Mutating a nanobody against the sporulation protein Cse60

The target was Cse60 from Paenibacillus, or possibly one domain of it: MEVSRLKTKVRLLAHYQEGLLENEINEFLGGLELNGGEIIDIKYSSAVCLDKNSKSNDGTLELYSALVIYQIQKK

The starting binder was a nanobody, numbered here sequentially along its chain: QVQLAESGGGLVQPGGSLRLSCSASGGTDSLLEMGWYRQAPGKQRELVASIILRGDGYTNYADSVKGRFTISRDNVEKRVYLEMNNLKPEDTAVYYCNAADKYDQYWGQGTQVTVSS

The site covered a target strand from R11 to H15, the loop at Y16 and Q17, a helix bearing L20 and E24, and a second stretch from D51 to L63. All structures and outcomes described here were computed, and none came from an assay. Each design was made from, and compared with, the best one so far, called the baseline.

The first design carried E33Q in CDR1. The binder's E33 had hydrogen-bonded to the target's H15 and Y16 backbone, and rested against H15 and L20. Computed binding went down, and no reliable pose emerged. Glutamine has nearly the shape of glutamate, so the site probably preferred a charged group with both oxygens free to accept hydrogen bonds.

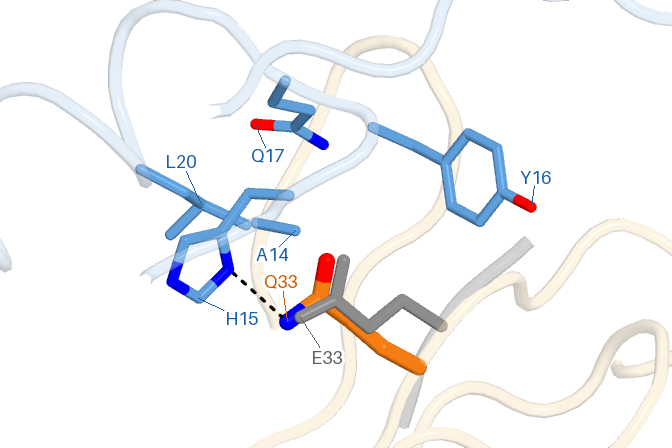
E33Q near target H15, Y16 and L20, with the old side chain gray, the new one orange and target residues blue. Each close-up shows one of several predicted models, with close polar atoms joined by dashes; a bond that most other predictions lack is treated as absent in the text.

S30N + L32Y enlarged two CDR1 residues. S30 had lain against target S56, its backbone bonded to N57, while L32 had touched target Y16 and L61. The pair was predicted to be damaging. The model could not place this binder with confidence; crowding was a possible cause, at either position.

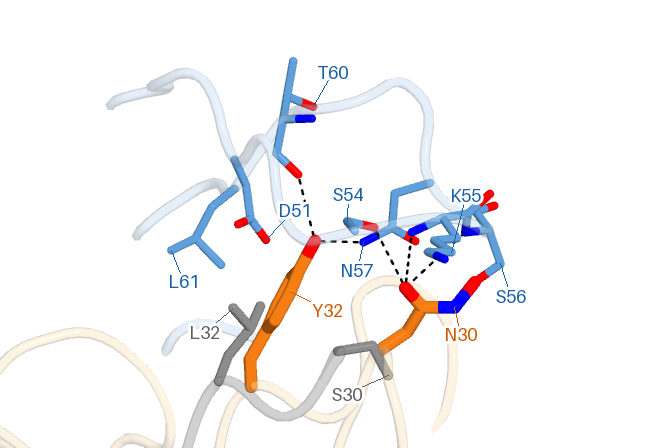
S30N + L32Y beside target S56, N57 and L61.

Y58S + N98F changed a CDR2 tyrosine with no consistent target contact and a CDR3 asparagine that only grazed target L20. The mutations were predicted to be tolerated, though the pose was uncertain. Neither original residue seemed to contribute much, and the baseline was kept.

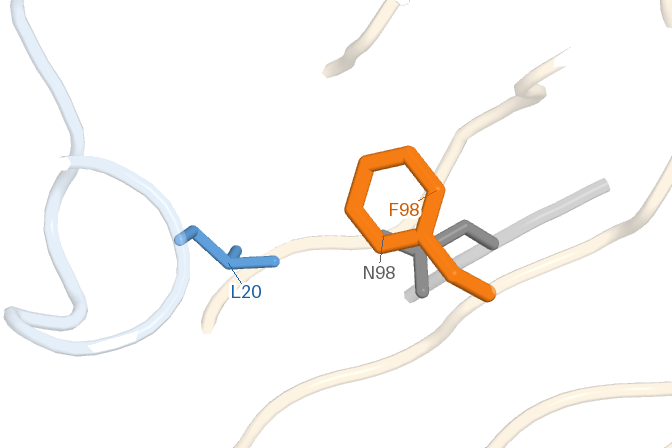
N98F beside target L20.

R54E reversed a charge in CDR2, where the arginine had formed a salt bridge with target D51 and leaned on L61. This design was expected to be a weaker binder and had no dependable pose. A carboxylate facing D51 would presumably have turned attraction into repulsion.

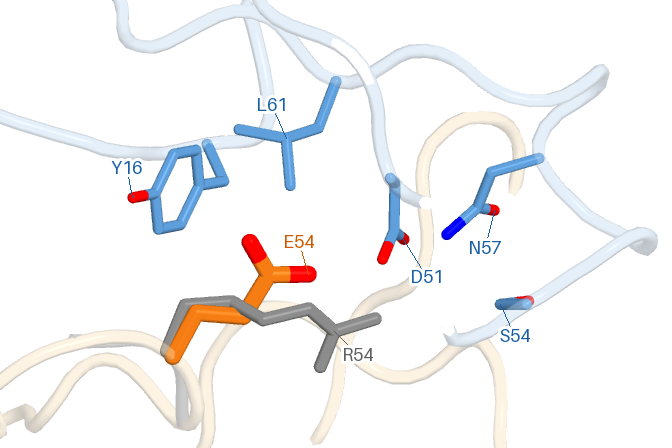
R54E overlaid on the baseline pose, near target D51 and L61.

In L32W + K102R, the leucine had touched target Y16 and L61, and the CDR3 lysine had engaged target N57 and T60 and paired with D58. Computed binding fell, with no convincing placement of the binder. Arginine preserved the charge, so the bulk or shape of either new side chain may have been responsible.

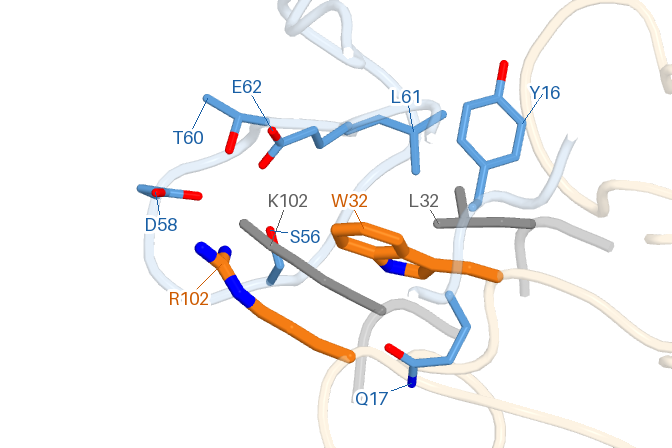
L32W + K102R near target Y16, D58, T60 and L61.

L32F + R54K + N98R replaced the same leucine, the arginine paired with target D51, and the asparagine at the edge of target L20. The combination was predicted to be damaging, and its pose was unresolved. Every aromatic at binder position 32 had now appeared in a losing design, hinting at limited room, although none had been tried alone.

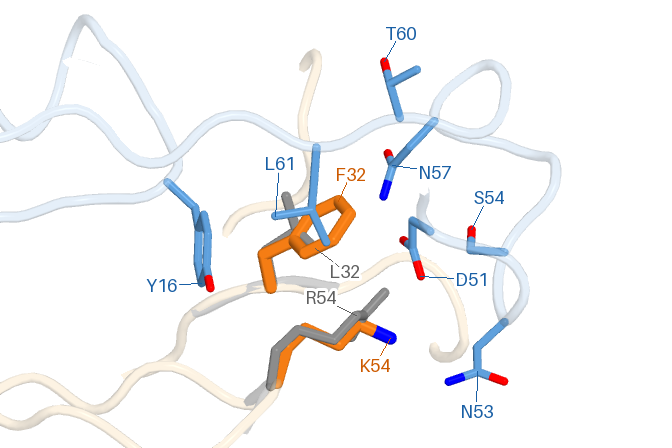
L32F + R54K overlaid on the baseline pose, near target Y16, D51 and L61.

S50Y altered a CDR2 serine that had scarcely reached target H15. Computed binding went up, and the design became the baseline. The tyrosine lay against H15 and hydrogen-bonded to the target's A14 backbone. Elsewhere, binder Q105 gained a bond to target Q17, and binder K102 lost its salt bridge with D58. The ring probably filled space that serine had left empty, while carrying a hydroxyl out to the strand.

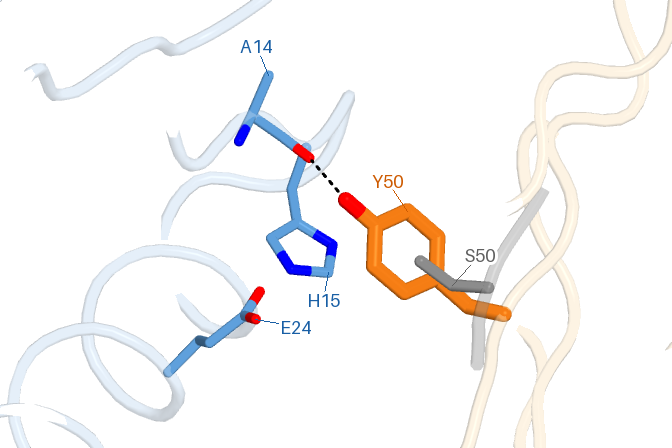
S50Y beside target A14, H15 and E24.

L32G + D104L removed the side chain that touched target Y16 and L61 and replaced a CDR3 aspartate that brushed target Q17. The result was expected to be a much stronger binder, and both mutations were carried forward. G32 made little contact, and L104 bonded to Q17 through its backbone. Binder R54 now lay against target Y16 and binder Y50 bonded to target E24, although Q105 lost its bond to Q17. Removing the leucine may have let its neighbors settle closer, but the two mutations were never separated.

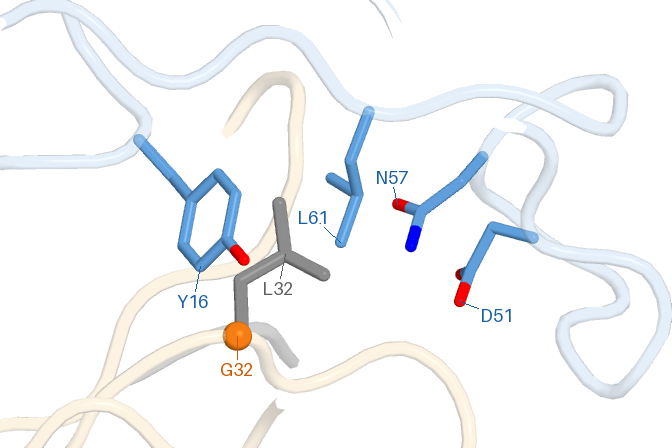
L32G near target Y16, D51 and L61.

S30G + E33D + Y58N shortened three binder residues. S30 had contacted target S54, S56 and N57, E33 had held H15 and the Y16 backbone, and Y58 had by now come to rest on target L12, bonding to its backbone. Computed binding dropped sharply, and no trustworthy pose was found. Aspartate may have been too short to reach the partners of glutamate, though the other mutations could have contributed.

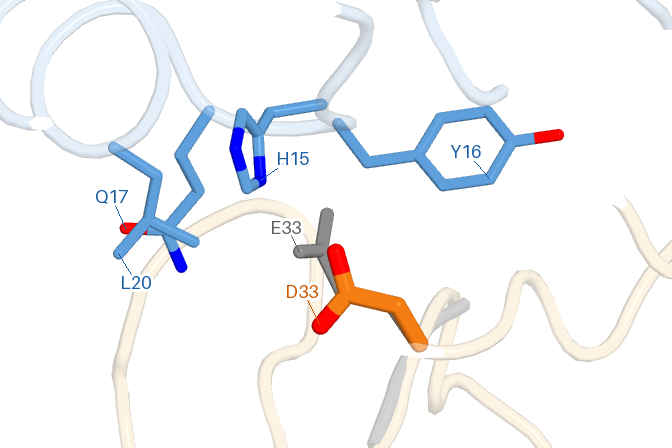
E33D overlaid on the baseline pose, near target H15 and Y16.

S30G + Y50V + A100G trimmed the same serine, the tyrosine spanning target A14, H15 and E24, and a CDR3 alanine lightly touching target Q17 and L20. The set was predicted to be damaging. G30 kept only the backbone bond to N57, V50 kept only its packing on H15, and G100 remained marginal. The lost side-chain hydrogen bonds at binder positions 30 and 50 offered a plausible explanation.

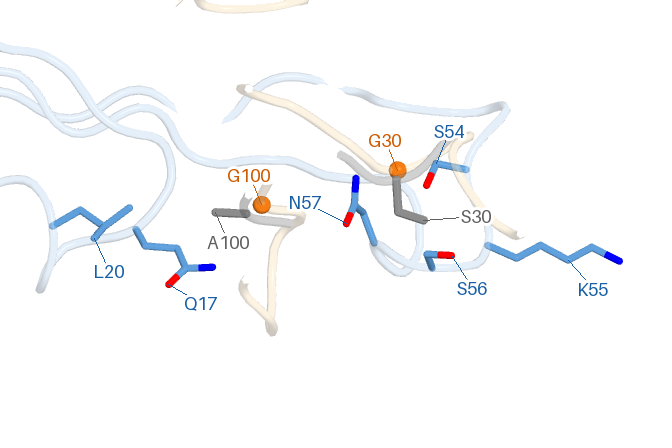
S30G + A100G near target Q17, L20, S56 and N57.

I52F + Q105N changed a CDR2 isoleucine resting on target Y16 and a CDR3 glutamine resting on target L20. The pair was predicted to be tolerated, with no clear gain, and was not adopted. F52 spread over target A14, H15, Y16 and L63, and N105 bonded to Q17. However, binder Y58 and N60 both lost their hold on target L12, which may have offset the new contacts.

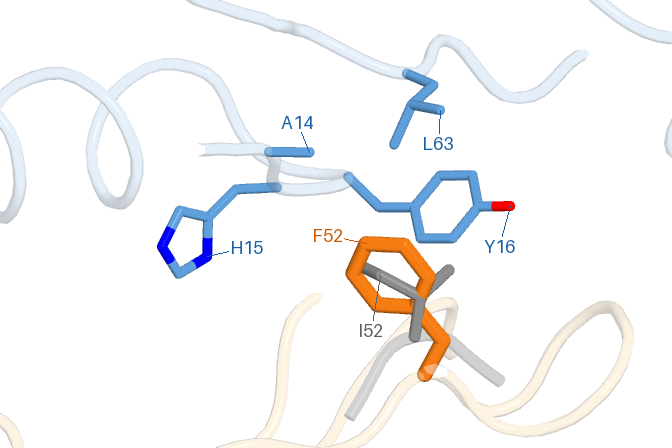
I52F beside target A14, H15, Y16 and L63.

I52F + Y58F + Q105N combined those mutations, at the residues touching target Y16 and L20, with removal of the hydroxyl from the tyrosine bonded to the target's L12 backbone. Computed binding rose, and all three entered the baseline. F52 and N105 again reached the Y16 patch and Q17, while F58 only skimmed L12 and A14. Binder S30 gained a bond to target S54, and binder Y50 one to H15. Since the preceding design lacked only Y58F, that mutation made the difference in this setting. Its own sparse contacts did not explain why, so the effect may have been indirect.

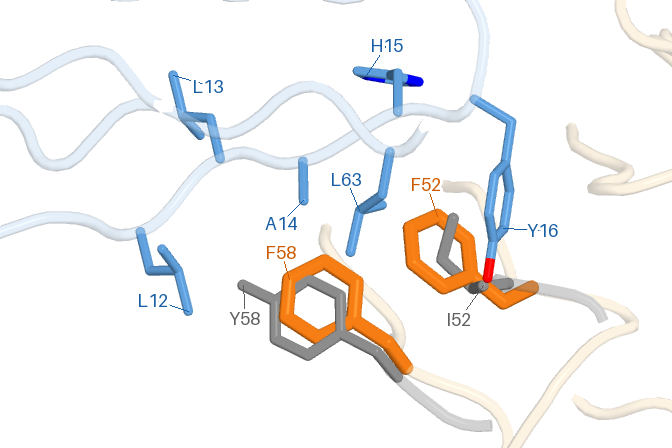
I52F + Y58F near target L12, A14, Y16 and L63.

R54K changed only the arginine that lay against target Y16 and L61 and paired with D51. It was predicted to be severely damaging. Lysine retained all those contacts, but hydrogen bonds disappeared elsewhere, from binder S30, N60 and D101 to target S54, L12 and Q17 respectively. Positive charge alone was apparently insufficient. The flat, branched guanidinium group of arginine may have set the fit of the surrounding interface.

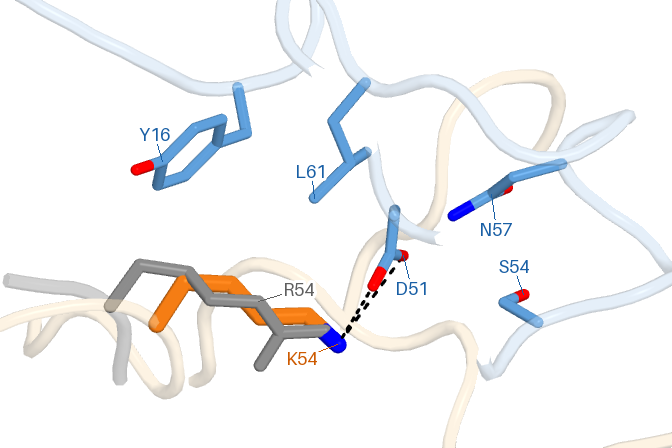
R54K beside target Y16, D51 and L61.

E33Q + N105Q replaced the glutamate bonded to target H15 and Y16 and the asparagine bonded to target Q17. This design was expected to be a weaker binder. Both glutamines kept those bonds and also touched target L20, but binder Y50 lost its bond to H15 and binder N60 its bond to R11. The result agreed with the earlier preference for charge at position 33, although N105Q may have shared the cost.

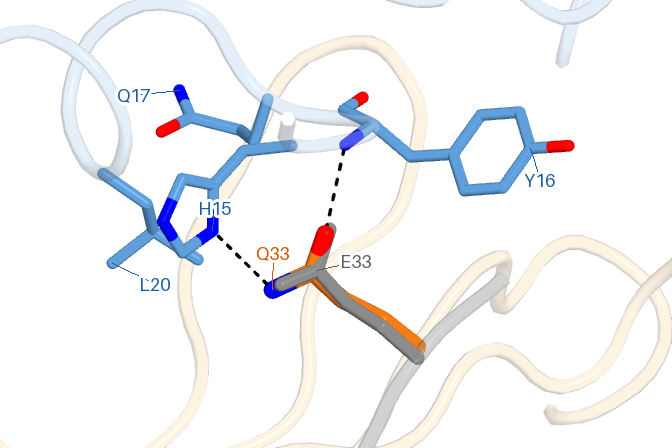
E33Q beside target H15, Y16 and L20.

R54L + D101N neutralized the partner of target D51 and a CDR3 aspartate whose backbone bonded to target Q17. Computed binding declined. Leucine still touched Y16 and L61 but could not form the salt bridge, N101 made only glancing contacts, and binder S30 lost its bonds to target S54 and N57. Nonpolar packing seemed to replace only part of the arginine's role, though D101N was not tested separately.

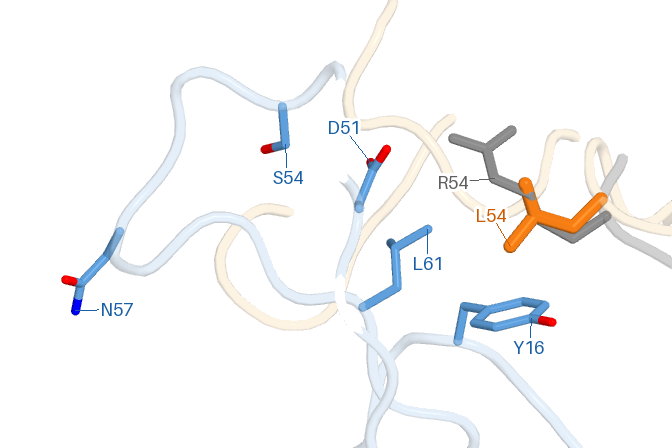
R54L beside target Y16, D51 and L61.

G32S + E33N + D101M changed the glycine near target Y16 and L61, the glutamate at H15 and the aspartate at Q17. The design was expected to be a far weaker binder, and its pose could not be established. Asparagine lacks both the charge and the reach of glutamate, making E33N a likely contributor, but the added bulk at positions 32 and 101 may also have mattered.

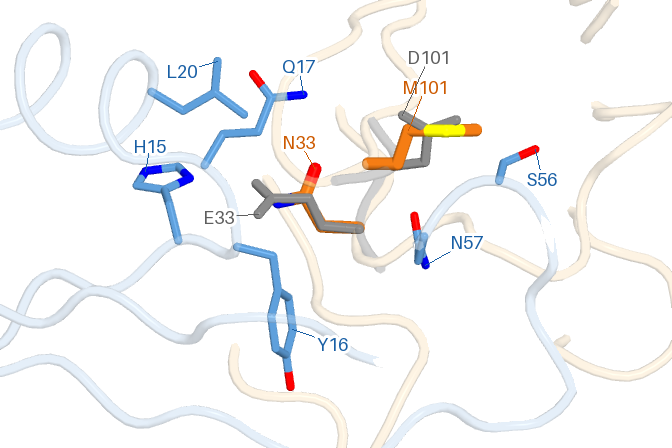
E33N + D101M overlaid on the baseline pose, near target H15, Y16 and Q17.

Y50S + R54M replaced the tyrosine bonded to target A14, H15 and E24 and the arginine paired with target D51. Computed binding went down steeply. Serine hardly reached H15, and methionine kept the packing on Y16 and L61 without the salt bridge. Binder S30 and N60 also lost hydrogen bonds. Giving up two polar anchors together probably accounted for the size of the fall.

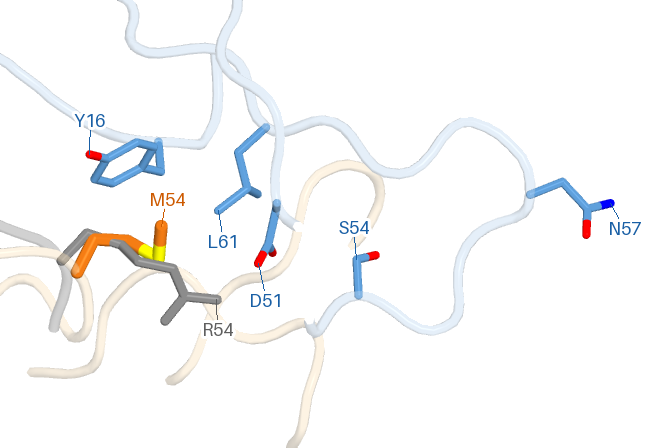
R54M beside target Y16, D51 and L61.

The best design overall carried L32G + S50Y + I52F + Y58F + D104L + Q105N. It had a confidently modelled interface and was expected to be a much stronger binder than the starting nanobody.

Its sequence was: QVQLAESGGGLVQPGGSLRLSCSASGGTDSLGEMGWYRQAPGKQRELVAYIFLRGDGFTNYADSVKGRFTISRDNVEKRVYLEMNNLKPEDTAVYYCNAADKYLNYWGQGTQVTVSS

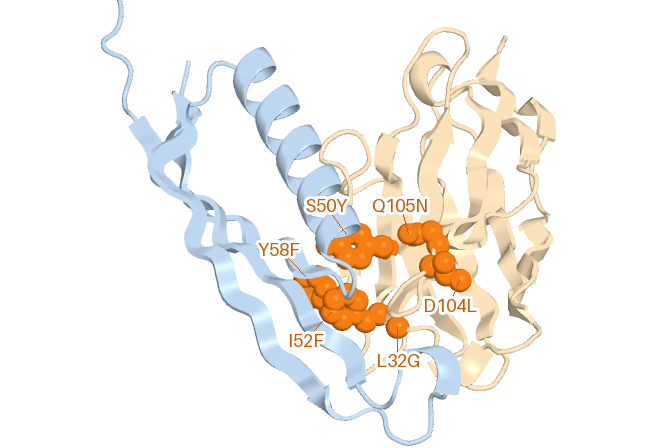
The whole final complex, with the target pale blue, the binder pale orange and side chains that differ from the start as orange spheres.

The predictions favored a binder centered on target H15 and Y16, with glutamate at position 33 to bond to both, tyrosine at 50 to span A14, H15 and E24, and arginine at 54 to cover Y16 and L61 while pairing with D51. Single mutations supported each of these choices. Phenylalanine was favored over tyrosine at 58 when accompanied by F52 and N105, and glycine at 32 was favored together with leucine at 104. Around this core, binder S30, K102 and Y103 held the target stretch from S54 to L61, CDR3 residues 101, 104 and 105 bonded to Q17, and framework N60, Y61 and D63 engaged R11. The predictions argued against shortening or neutralizing E33, shrinking Y50, or replacing R54 even with lysine, and more tentatively against an aromatic side chain at 32.